Researcher: The target is an OmpA-like domain-containing protein from a Flavobacteriales bacterium: MKVEQRNGKVYVSLEAELLFPSGSAIVDEKGRELLAQLGMVIAEQQDLEIIIEGHTDSDKLVSPNFPHNNWELSVLRATSVLEIIRDVPGVNPSILTASGRGEFHPVDESDKSRNRRIEVILAPKLDALFDLLED

The starting minibinder is: DEEEDEEEEREFRRKMKGADSEESAKIILARVKRKKRKARRSGKSKRELRFLDALERILEIFLEWFDRQ

Folding the sequences together gives this model.
Amino acid sequence: MKVEQRNGKVYVSLEAELLFPSGSAIVDEKGRELLAQLGMVIAEQQDLEIIIEGHTDSDKLVSPNFPHNNWELSVLRATSVLEIIRDVPGVNPSILTASGRGEFHPVDESDKSRNRRIEVILAPKLDALFDLLED
Amino acid sequence: DEEEDEEEEREFRRKMKGADSEESAKIILARVKRKKRKARRSGKSKRELRFLDALERILEIFLEWFDRQ
Repeated sequence: MKVEQRNGKVYVSLEAELLFPSGSAIVDEKGRELLAQLGMVIAEQQDLEIIIEGHTDSDKLVSPNFPHNNWELSVLRATSVLEIIRDVPGVNPSILTASGRGEFHPVDESDKSRNRRIEVILAPKLDALFDLLED
Repeated sequence: DEEEDEEEEREFRRKMKGADSEESAKIILARVKRKKRKARRSGKSKRELRFLDALERILEIFLEWFDRQ
């Protein structure tokens, strides 16, 4: 896990193996527990946007079935995470975004496990962002 | 005050440069807690305080979960 702050946002990066079996977009039980706890906090929020961003390493995905490539896998993994958060009672789905970036944004070209990741991006809503920028 | 804020920022950047995975989360959490205290004292908007509170709670959940892995 790595946490960064940039451009008024907080980026929480988790290696894919912490949430998914190899090559899978199905979140395991430990990952579901995390996302349920996050959802309970998110359900109480009025000033937060959540962006789930999927990333892969550069190894070619070899699959006869969907997902067929790293783009599709990255989006599907982000969607799987979003759906678990969304399903927590009280979460407003309009604050959630799922995105996939494929293999094209590595954080460490020498360490594939760090590149295979989910980024959870915690951002203020536009109105809250303008308040922060004013002071 | 301004001199203190600049020193805090230099210290923050130094700590982040050498931080491992769990340490980066603890450093950001500490920064969020400091920002909350400063925002309360200066009378910042309710929206800013709610956003900072959400960040604190969410980062604590991630840290506690990661520690159990």

Where do they meet?

Modeller: The binder's third helix lies along a hydrophobic surface that includes target Val10, Leu34, Leu38 and Leu122, with acidic Glu44 and Asp47 at its rim. The second helix meets the target's N-terminal strand around Val3. All structures and outcomes here come from computation, not experiment.

Researcher: Is the variant with binder edits Lys44Arg, Arg50Gln, Ala54Met and Leu59His predicted to be the better binder?

Modeller: No, predicted far worse. On the third helix, Gln50 gives up the salt bridge to target Asp47, while Met54 reaches target Val10, Leu48 and Leu122. Loop residue Arg44 pairs with target Asp135, but the binder moves and loses second-helix contacts with Val3. The larger methionine may wedge it out of place. The starting design stays.

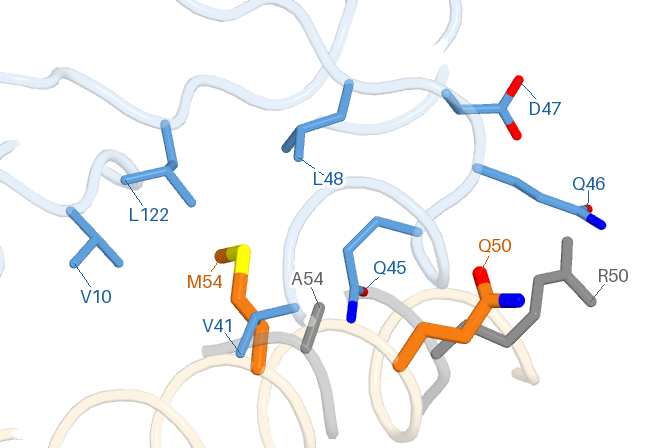
Ala54Met and Arg50Gln near target Val10, Asp47 and Leu122, with old side chains gray, new ones orange and target residues blue. Here and below, any dashes link polar atoms that lie close in one sampled model; a bond that most other predictions lack is treated as absent in the text.

Researcher: Do Arg50Lys, Leu55Tyr, Arg57Leu and Ile58Leu improve predicted affinity?

Modeller: No, it drops sharply, and no reliable binding arrangement emerges. All four sit on the third helix. Leu57 cannot keep arginine's salt bridge to target Glu44, and tyrosine may be too bulky where Leu55 fits against target Val10 and Leu122.

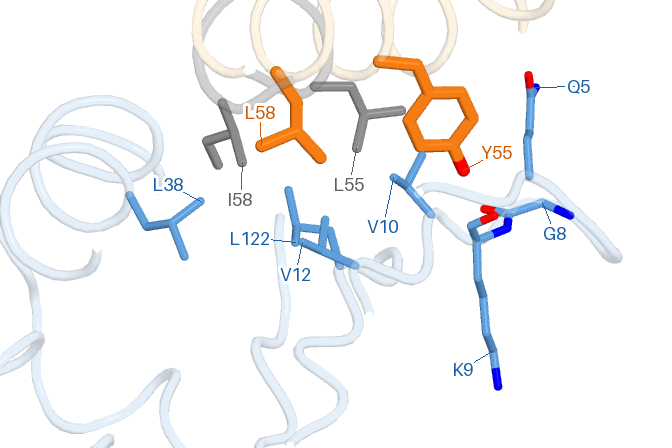
Ile58Leu and Leu55Tyr near target Val10, Leu38 and Leu122.

Researcher: Can Glu22Val, Lys35Gln, Lys44Arg and Trp65Asn out-bind the best design so far?

Modeller: No, the prediction falls far short. Binder Trp65, late in the third helix, covers target Leu18, Lys30 and Leu34 and hydrogen-bonds to the Lys30 backbone. Small, polar asparagine keeps only Leu34. That loss probably outweighs Gln35's new hydrogen bond to target Gln5 and Arg44's salt bridge to target Asp135.

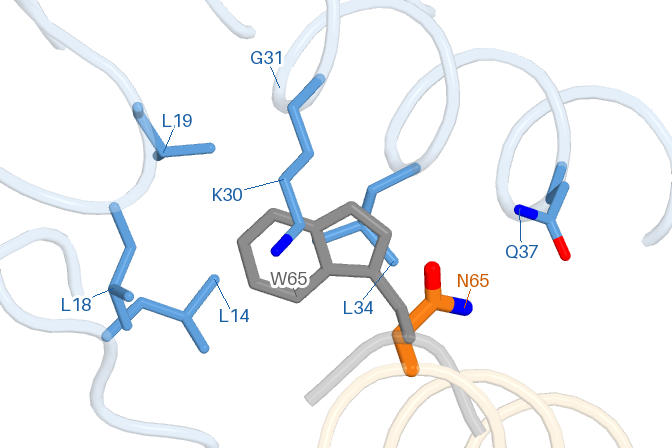
Trp65Asn near target Leu18, Lys30 and Leu34.

Researcher: What do Arg47Met, Arg57Tyr and Leu59Val do to predicted affinity?

Modeller: They lower it greatly. None of these third-helix positions keeps a lasting contact. The arginines' salt bridges to target Asp127 and Glu44 disappear, as does Leu59's contact with target Val3. Removing charge pairing and hydrophobic contact together may be too much.

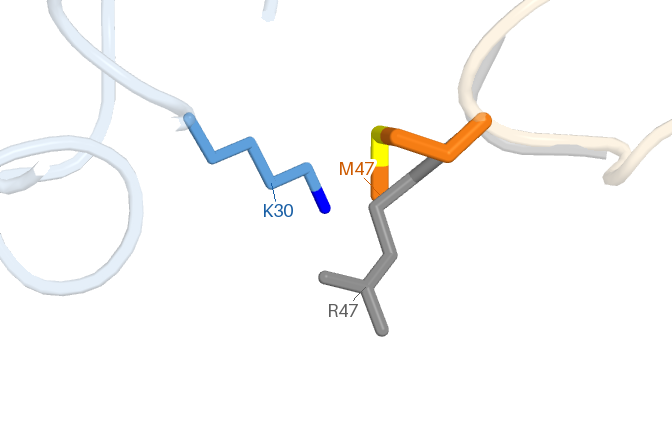
Arg47Met near target Lys30, with the old binder laid onto the new pose.

Researcher: Is the Ser24Pro, Arg47Tyr and Gln69Ile variant predicted to bind better?

Modeller: No, much worse. Binder Ser24, in the second helix, hydrogen-bonds to the target Val3 backbone. Proline cannot donate a hydrogen bond and only grazes Val3, which may explain the loss. Tyr47 trades the Asp127 salt bridge for contact with target Ala128 and Asp131, and terminal Ile69 reaches target Leu18, without rescuing the variant.

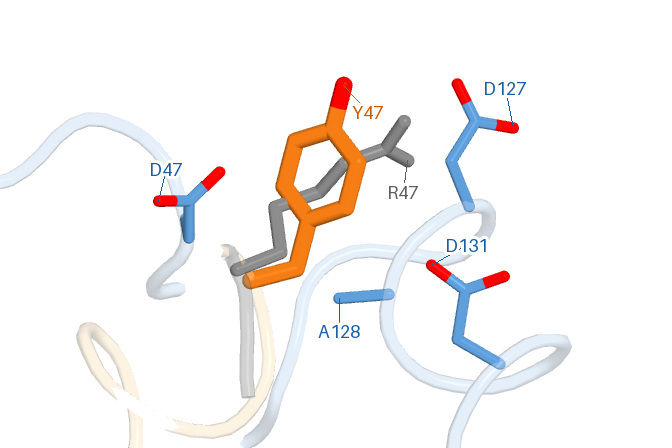
Arg47Tyr near target Asp47, Asp127, Ala128 and Asp131.

Researcher: Does predicted affinity improve with Ser24Thr, Arg47Ser and Glu48Tyr?

Modeller: Yes, it improves. Thr24 keeps a hydroxyl and the bond to the target Val3 backbone. Early in the third helix, binder Ser47 gives up the Asp127 salt bridge but hydrogen-bonds to target Asp47. Where Glu48 has no lasting partner, Tyr48 lies against target Asp131 and Leu132 and hydrogen-bonds to Asp135. A neutral ring plausibly suits this acidic stretch better than another acid, though the edits share the credit. All three carry forward in the new best design so far.

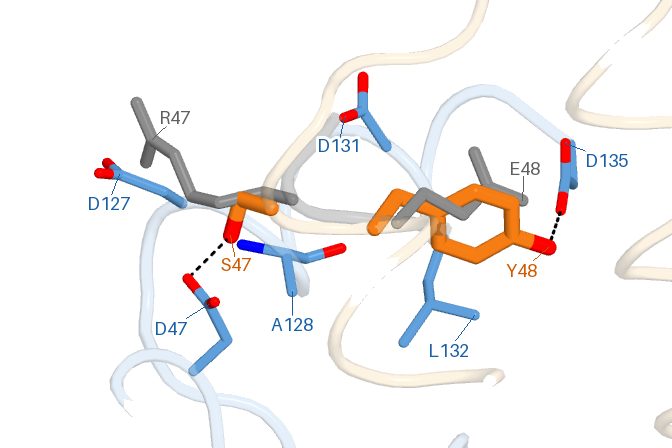
Arg47Ser and Glu48Tyr near target Asp47, Asp131, Leu132 and Asp135.

Researcher: Can Ala25Val, Arg31Gln and Phe62Leu out-bind that design?

Modeller: No, they are predicted to fall well short, with no dependable complex. Binder Phe62, on the third helix, fills a pocket of target Met1, Val12, Leu14, Leu34, Leu38 and Val120, which leucine may underfill. The second-helix edits also alter Ala25's close fit with target Val3 and Arg31's hydrogen bond to target Gln5.

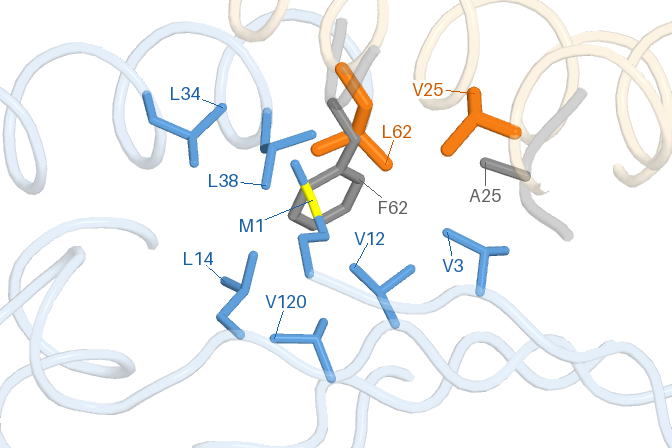
Phe62Leu and Ala25Val near target Val3, Val12, Leu14 and Leu34.

Researcher: What do Thr24Ala, Tyr48Glu, Ile61Val and Trp65Leu do to computed affinity?

Modeller: They lower it steeply, and the binder has no convincing placement. The edits remove Thr24's hydroxyl and the rings at 48 and 65, and trim Ile61 beside target Gln37 and Leu38. Weakening several separate anchors is a likely cause, but no single edit can be blamed.

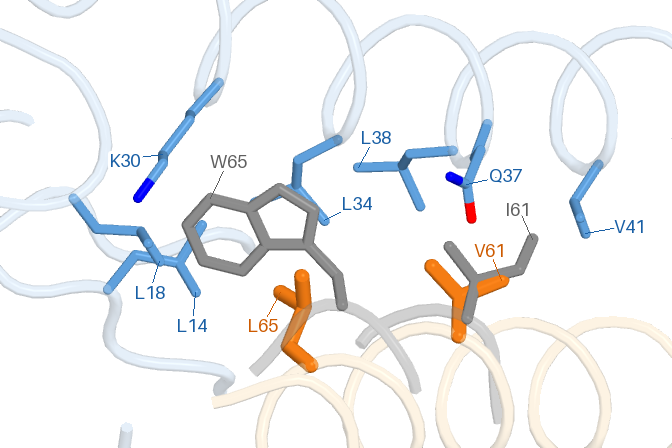
Trp65Leu and Ile61Val near target Leu18, Lys30, Leu34 and Leu38.

Researcher: Is the Ser47Thr, Tyr48Phe, Ala54Leu and Arg68Trp variant predicted to be better?

Modeller: No, far worse, again without a trustworthy complex. Phe48 lacks the hydroxyl that bonds to target Asp135, and Trp68 adds bulk near target Glu33. Leu54 replaces a small residue facing target Gln45. As with methionine there, crowding is possible.

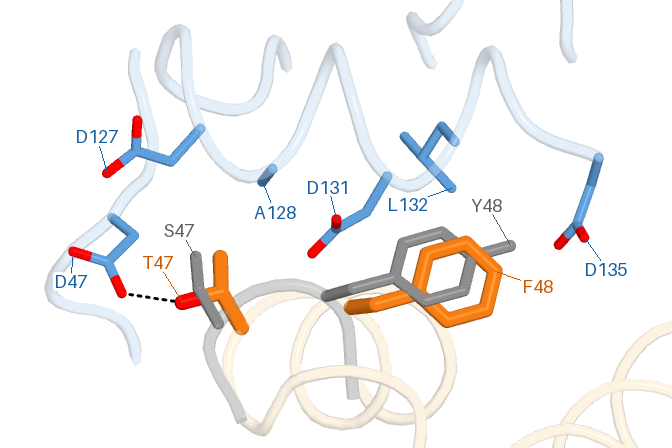
Tyr48Phe and Ser47Thr near target Asp47, Leu132 and Asp135.

Researcher: Do Ile28Ser, Arg31Asn, Phe62His and Leu63Met improve modelled affinity?

Modeller: No, it drops heavily, and the binder repositions. His62 touches only target Met1 and Val3, suggesting that a polar ring is unsuited to the hydrophobic pocket. On the second helix, the shorter Ser28 and Asn31 lose hold of the target's Val3 to Gln5 stretch. Met63 loses target Met1.

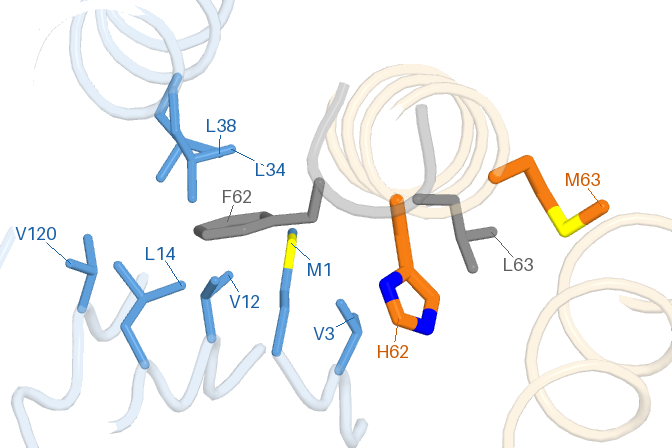
Phe62His and Leu63Met near target Met1, Val3, Val12 and Leu34.

Researcher: Can Thr24Tyr, Ile28Lys and Tyr48His out-bind the best design so far?

Modeller: No, they fall far short in the prediction, with the binder displaced. Tyr24 keeps the backbone bond to target Val3, but it and Lys28 lose their close fit against that residue, with Lys28 bonding to target Gln5 instead. His48 retains only target Leu132. Long side chains may sit poorly so near the N-terminal strand.

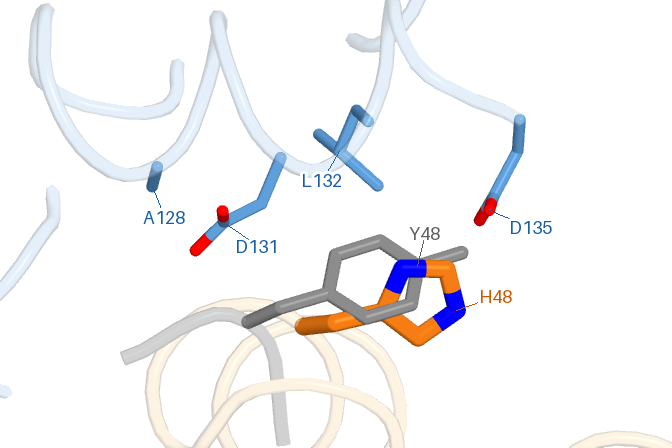
Tyr48His near target Asp131, Leu132 and Asp135.

Researcher: What do Ser21Gly, Ile28Val, Ile61Val and Phe66Ala do to predicted affinity?

Modeller: They raise it. Val28 keeps target Val3 and adds Gln5, and Val61 still meets target Gln37 and Leu38. Ala66 gives up target Leu18, and loop residue Gly21 only brushes the target's N-terminus. Nearby, binder Asp20 gains a salt bridge to target Arg114, Glu22 reaches Met1 and Thr24 reaches Lys2, although Ile58 loses target Leu38 and Val41. Smaller side chains may let the binder settle differently, but none is tested alone. All four carry forward in the new best design so far.

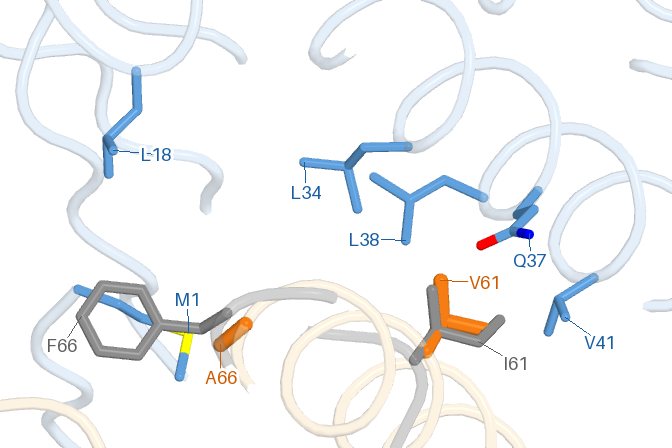
Ile61Val and Phe66Ala near target Met1, Leu18, Gln37 and Leu38.

Researcher: Is the Asp20Tyr, Ala25Ile, Val28Met and Gln69Tyr variant predicted to bind better?

Modeller: No, far worse. Ile25 extends to target Met1, Met28 to Val10 and Tyr69 to Lys30. However, Tyr20 loses the Arg114 salt bridge and binder Phe51 loses target Leu122. Extra bulk on the second helix may disturb the fit even while adding contacts.

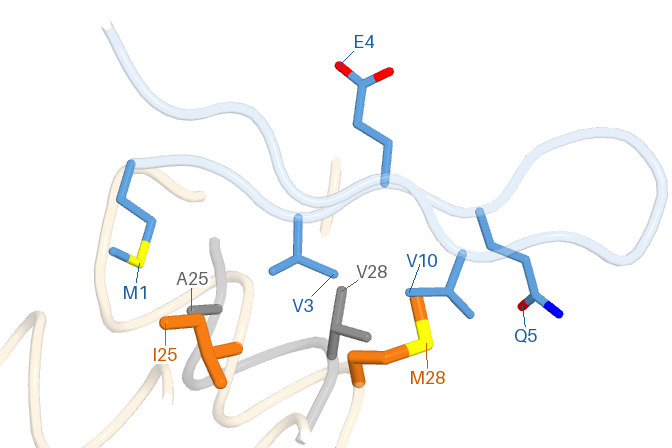
Val28Met and Ala25Ile near target Met1, Val3, Gln5 and Val10.

Researcher: Do Phe12Met, Ser45Lys and Phe51Tyr improve predicted affinity?

Modeller: No, it drops. On the third helix, Tyr51 keeps the ring against target Leu48, Ala123 and Pro124, and its hydroxyl allows hydrogen bonds to the Gly8 and Leu122 backbones. But loop residue Lys45 loses serine's bond to target Asp131, and the binder's links to target Asp47 and Arg114 suffer too. Those polar losses may be the cost. First-helix Met12 makes no lasting contact.

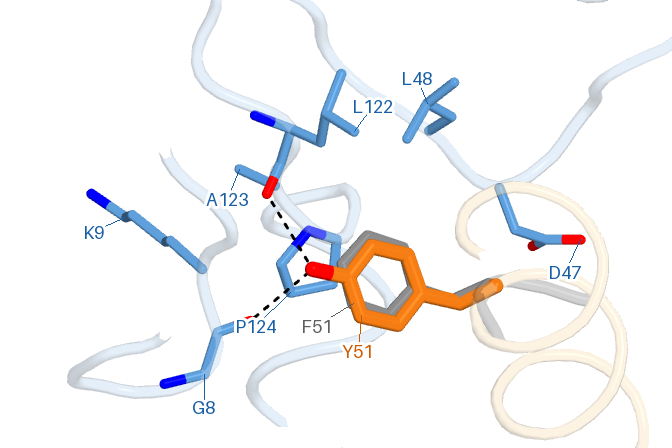
Phe51Tyr near target Gly8, Leu48, Leu122 and Pro124.

Researcher: Can Val28Arg, Arg31Gln and Phe51Tyr out-bind the best design so far?

Modeller: No, they are predicted to fall short. Gln31 loses the hydrogen bond to target Gln5, which Arg28 now makes while staying against Val3. Tyr51 bonds to the target Leu122 backbone but not to Gly8. Arginine may suit position 28 less well than valine, though the contacts give no clear explanation.

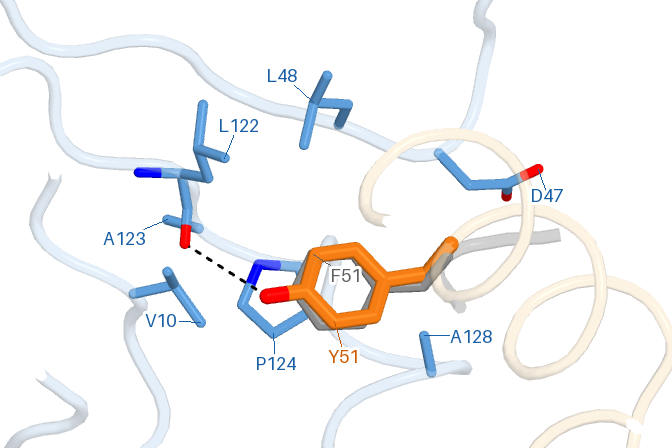
Phe51Tyr near target Leu48, Leu122 and Pro124.

Researcher: What do Glu8Asp, Glu22Ile and Phe51Tyr do to computed affinity?

Modeller: Nothing meaningful; it holds steady. First-helix position 8 has no lasting contact either way. Ile22 loosens from target Met1, and binder Arg68 loses its bond to target Gln37. Tyr51 makes both backbone bonds, so it looks tolerated, and the previous two drops may stem from its companions. The best design so far stays.

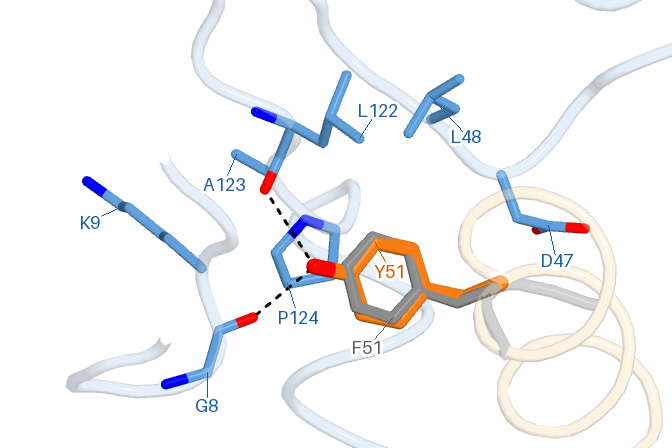
Phe51Tyr beside target Gly8, Leu122 and Ala123.

Researcher: Is the Glu22Asp, Leu55Ala, Ile58Arg and Arg68Glu variant predicted to be the better binder?

Modeller: No, much worse, with no credible complex. Binder Leu55 and Ile58 both contact target Leu122. Alanine would leave a gap there, and arginine would put a charge against a hydrophobic surface. Glu68 would also turn a salt bridge with target Glu33 into repulsion. Any of these could contribute.

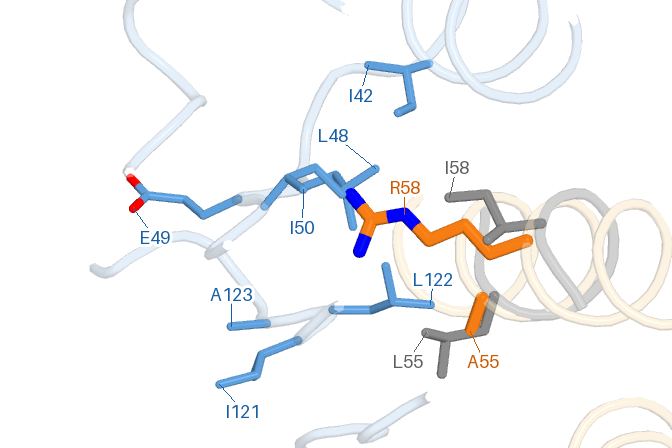
Ile58Arg and Leu55Ala near target Ile42, Leu48 and Leu122, with the variant laid onto the earlier design's pose.

Researcher: Does modelled affinity improve with Ala25Gly, Ile27Val and Phe51Tyr?

Modeller: No, it is steady. Gly25 nearly loses target Val3, and position 27 has no lasting contact before or after. Tyr51 again bonds to the target Gly8 and Leu122 backbones. Binder Glu22 gains a backbone hydrogen bond with target Met1, while Asp20 loses its salt bridge. Gains and losses may cancel, and these edits are not kept.

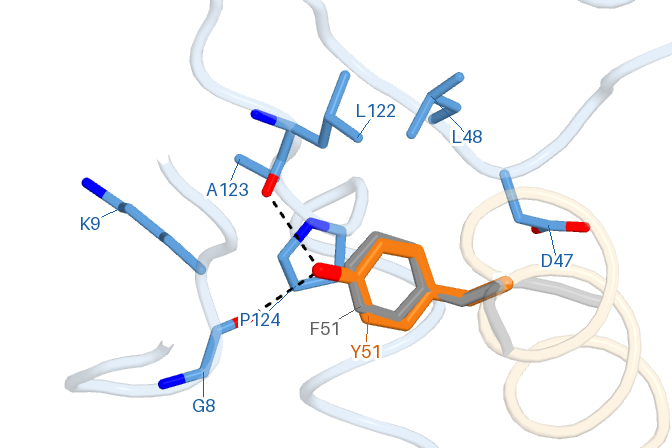
Phe51Tyr among target Gly8, Leu48, Leu122 and Pro124.

Researcher: Can Val28Ala, Tyr48Asn, Phe62Tyr and Arg68Gln out-bind the best design so far?

Modeller: No, the prediction falls far short and offers no reliable arrangement. Tyr62 would push a hydroxyl into the hydrophobic pocket, perhaps without a partner. Ala28 and Asn48 offer less surface to target Val3 and Leu132, and neutral Gln68 cannot form the salt bridge to target Glu33.

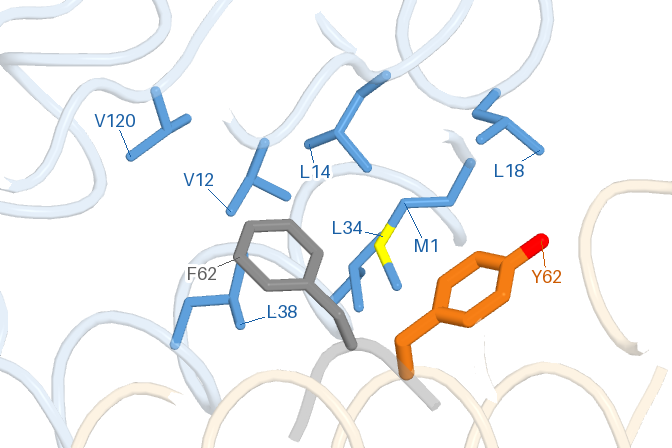
Phe62Tyr near target Val12, Leu14, Leu34 and Val120.

Researcher: Which design is best overall?

Modeller: The one carrying Ser21Gly, Ser24Thr, Ile28Val, Arg47Ser, Glu48Tyr, Ile61Val and Phe66Ala. It is predicted to bind better than the start, with a confidently modelled interface: DEEEDEEEEREFRRKMKGADGEETAKIVLARVKRKKRKARRSGKSKSYLRFLDALERILEVFLEWADRQ

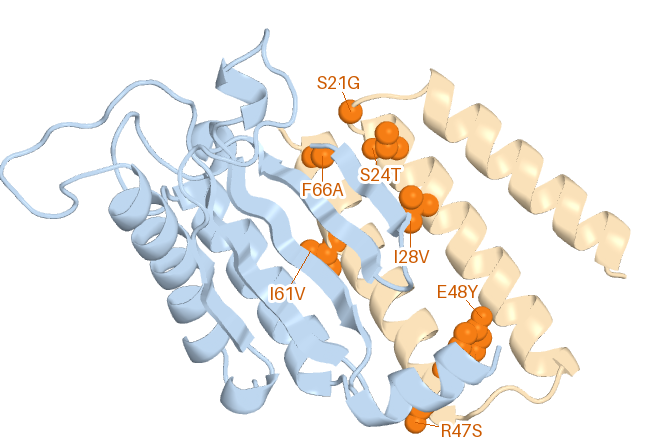
The final complex, with the target pale blue, the binder pale orange and side chains that differ from the start as orange spheres.

Researcher: What does this target want from a binder?

Modeller: The predictions favor a hydrophobic third-helix face. Binder Phe62 fills the pocket around target Val12 and Leu14, Trp65 covers Leu18 and Leu34, and Leu55 and Ile58 meet Leu122. Position 51 takes phenylalanine or tyrosine, and Tyr48 lies against target Leu132. Along the N-terminal strand, they favor compact residues: Thr24 bonding to the Val3 backbone, with Ala25 and Val28 beside it and Arg31 reaching to Gln5.

At the acidic rim, the favored design pairs binder Arg50, Arg57 and Arg68 with target Asp47, Glu44 and Glu33, while Ser45 and Ser47 supply short hydrogen bonds. The predictions argue against replacing Phe62 or Trp65, adding bulk at 24, 25, 28 or 54, and putting charge on the hydrophobic face. Because the edits come in groups, these preferences are inferences from combinations.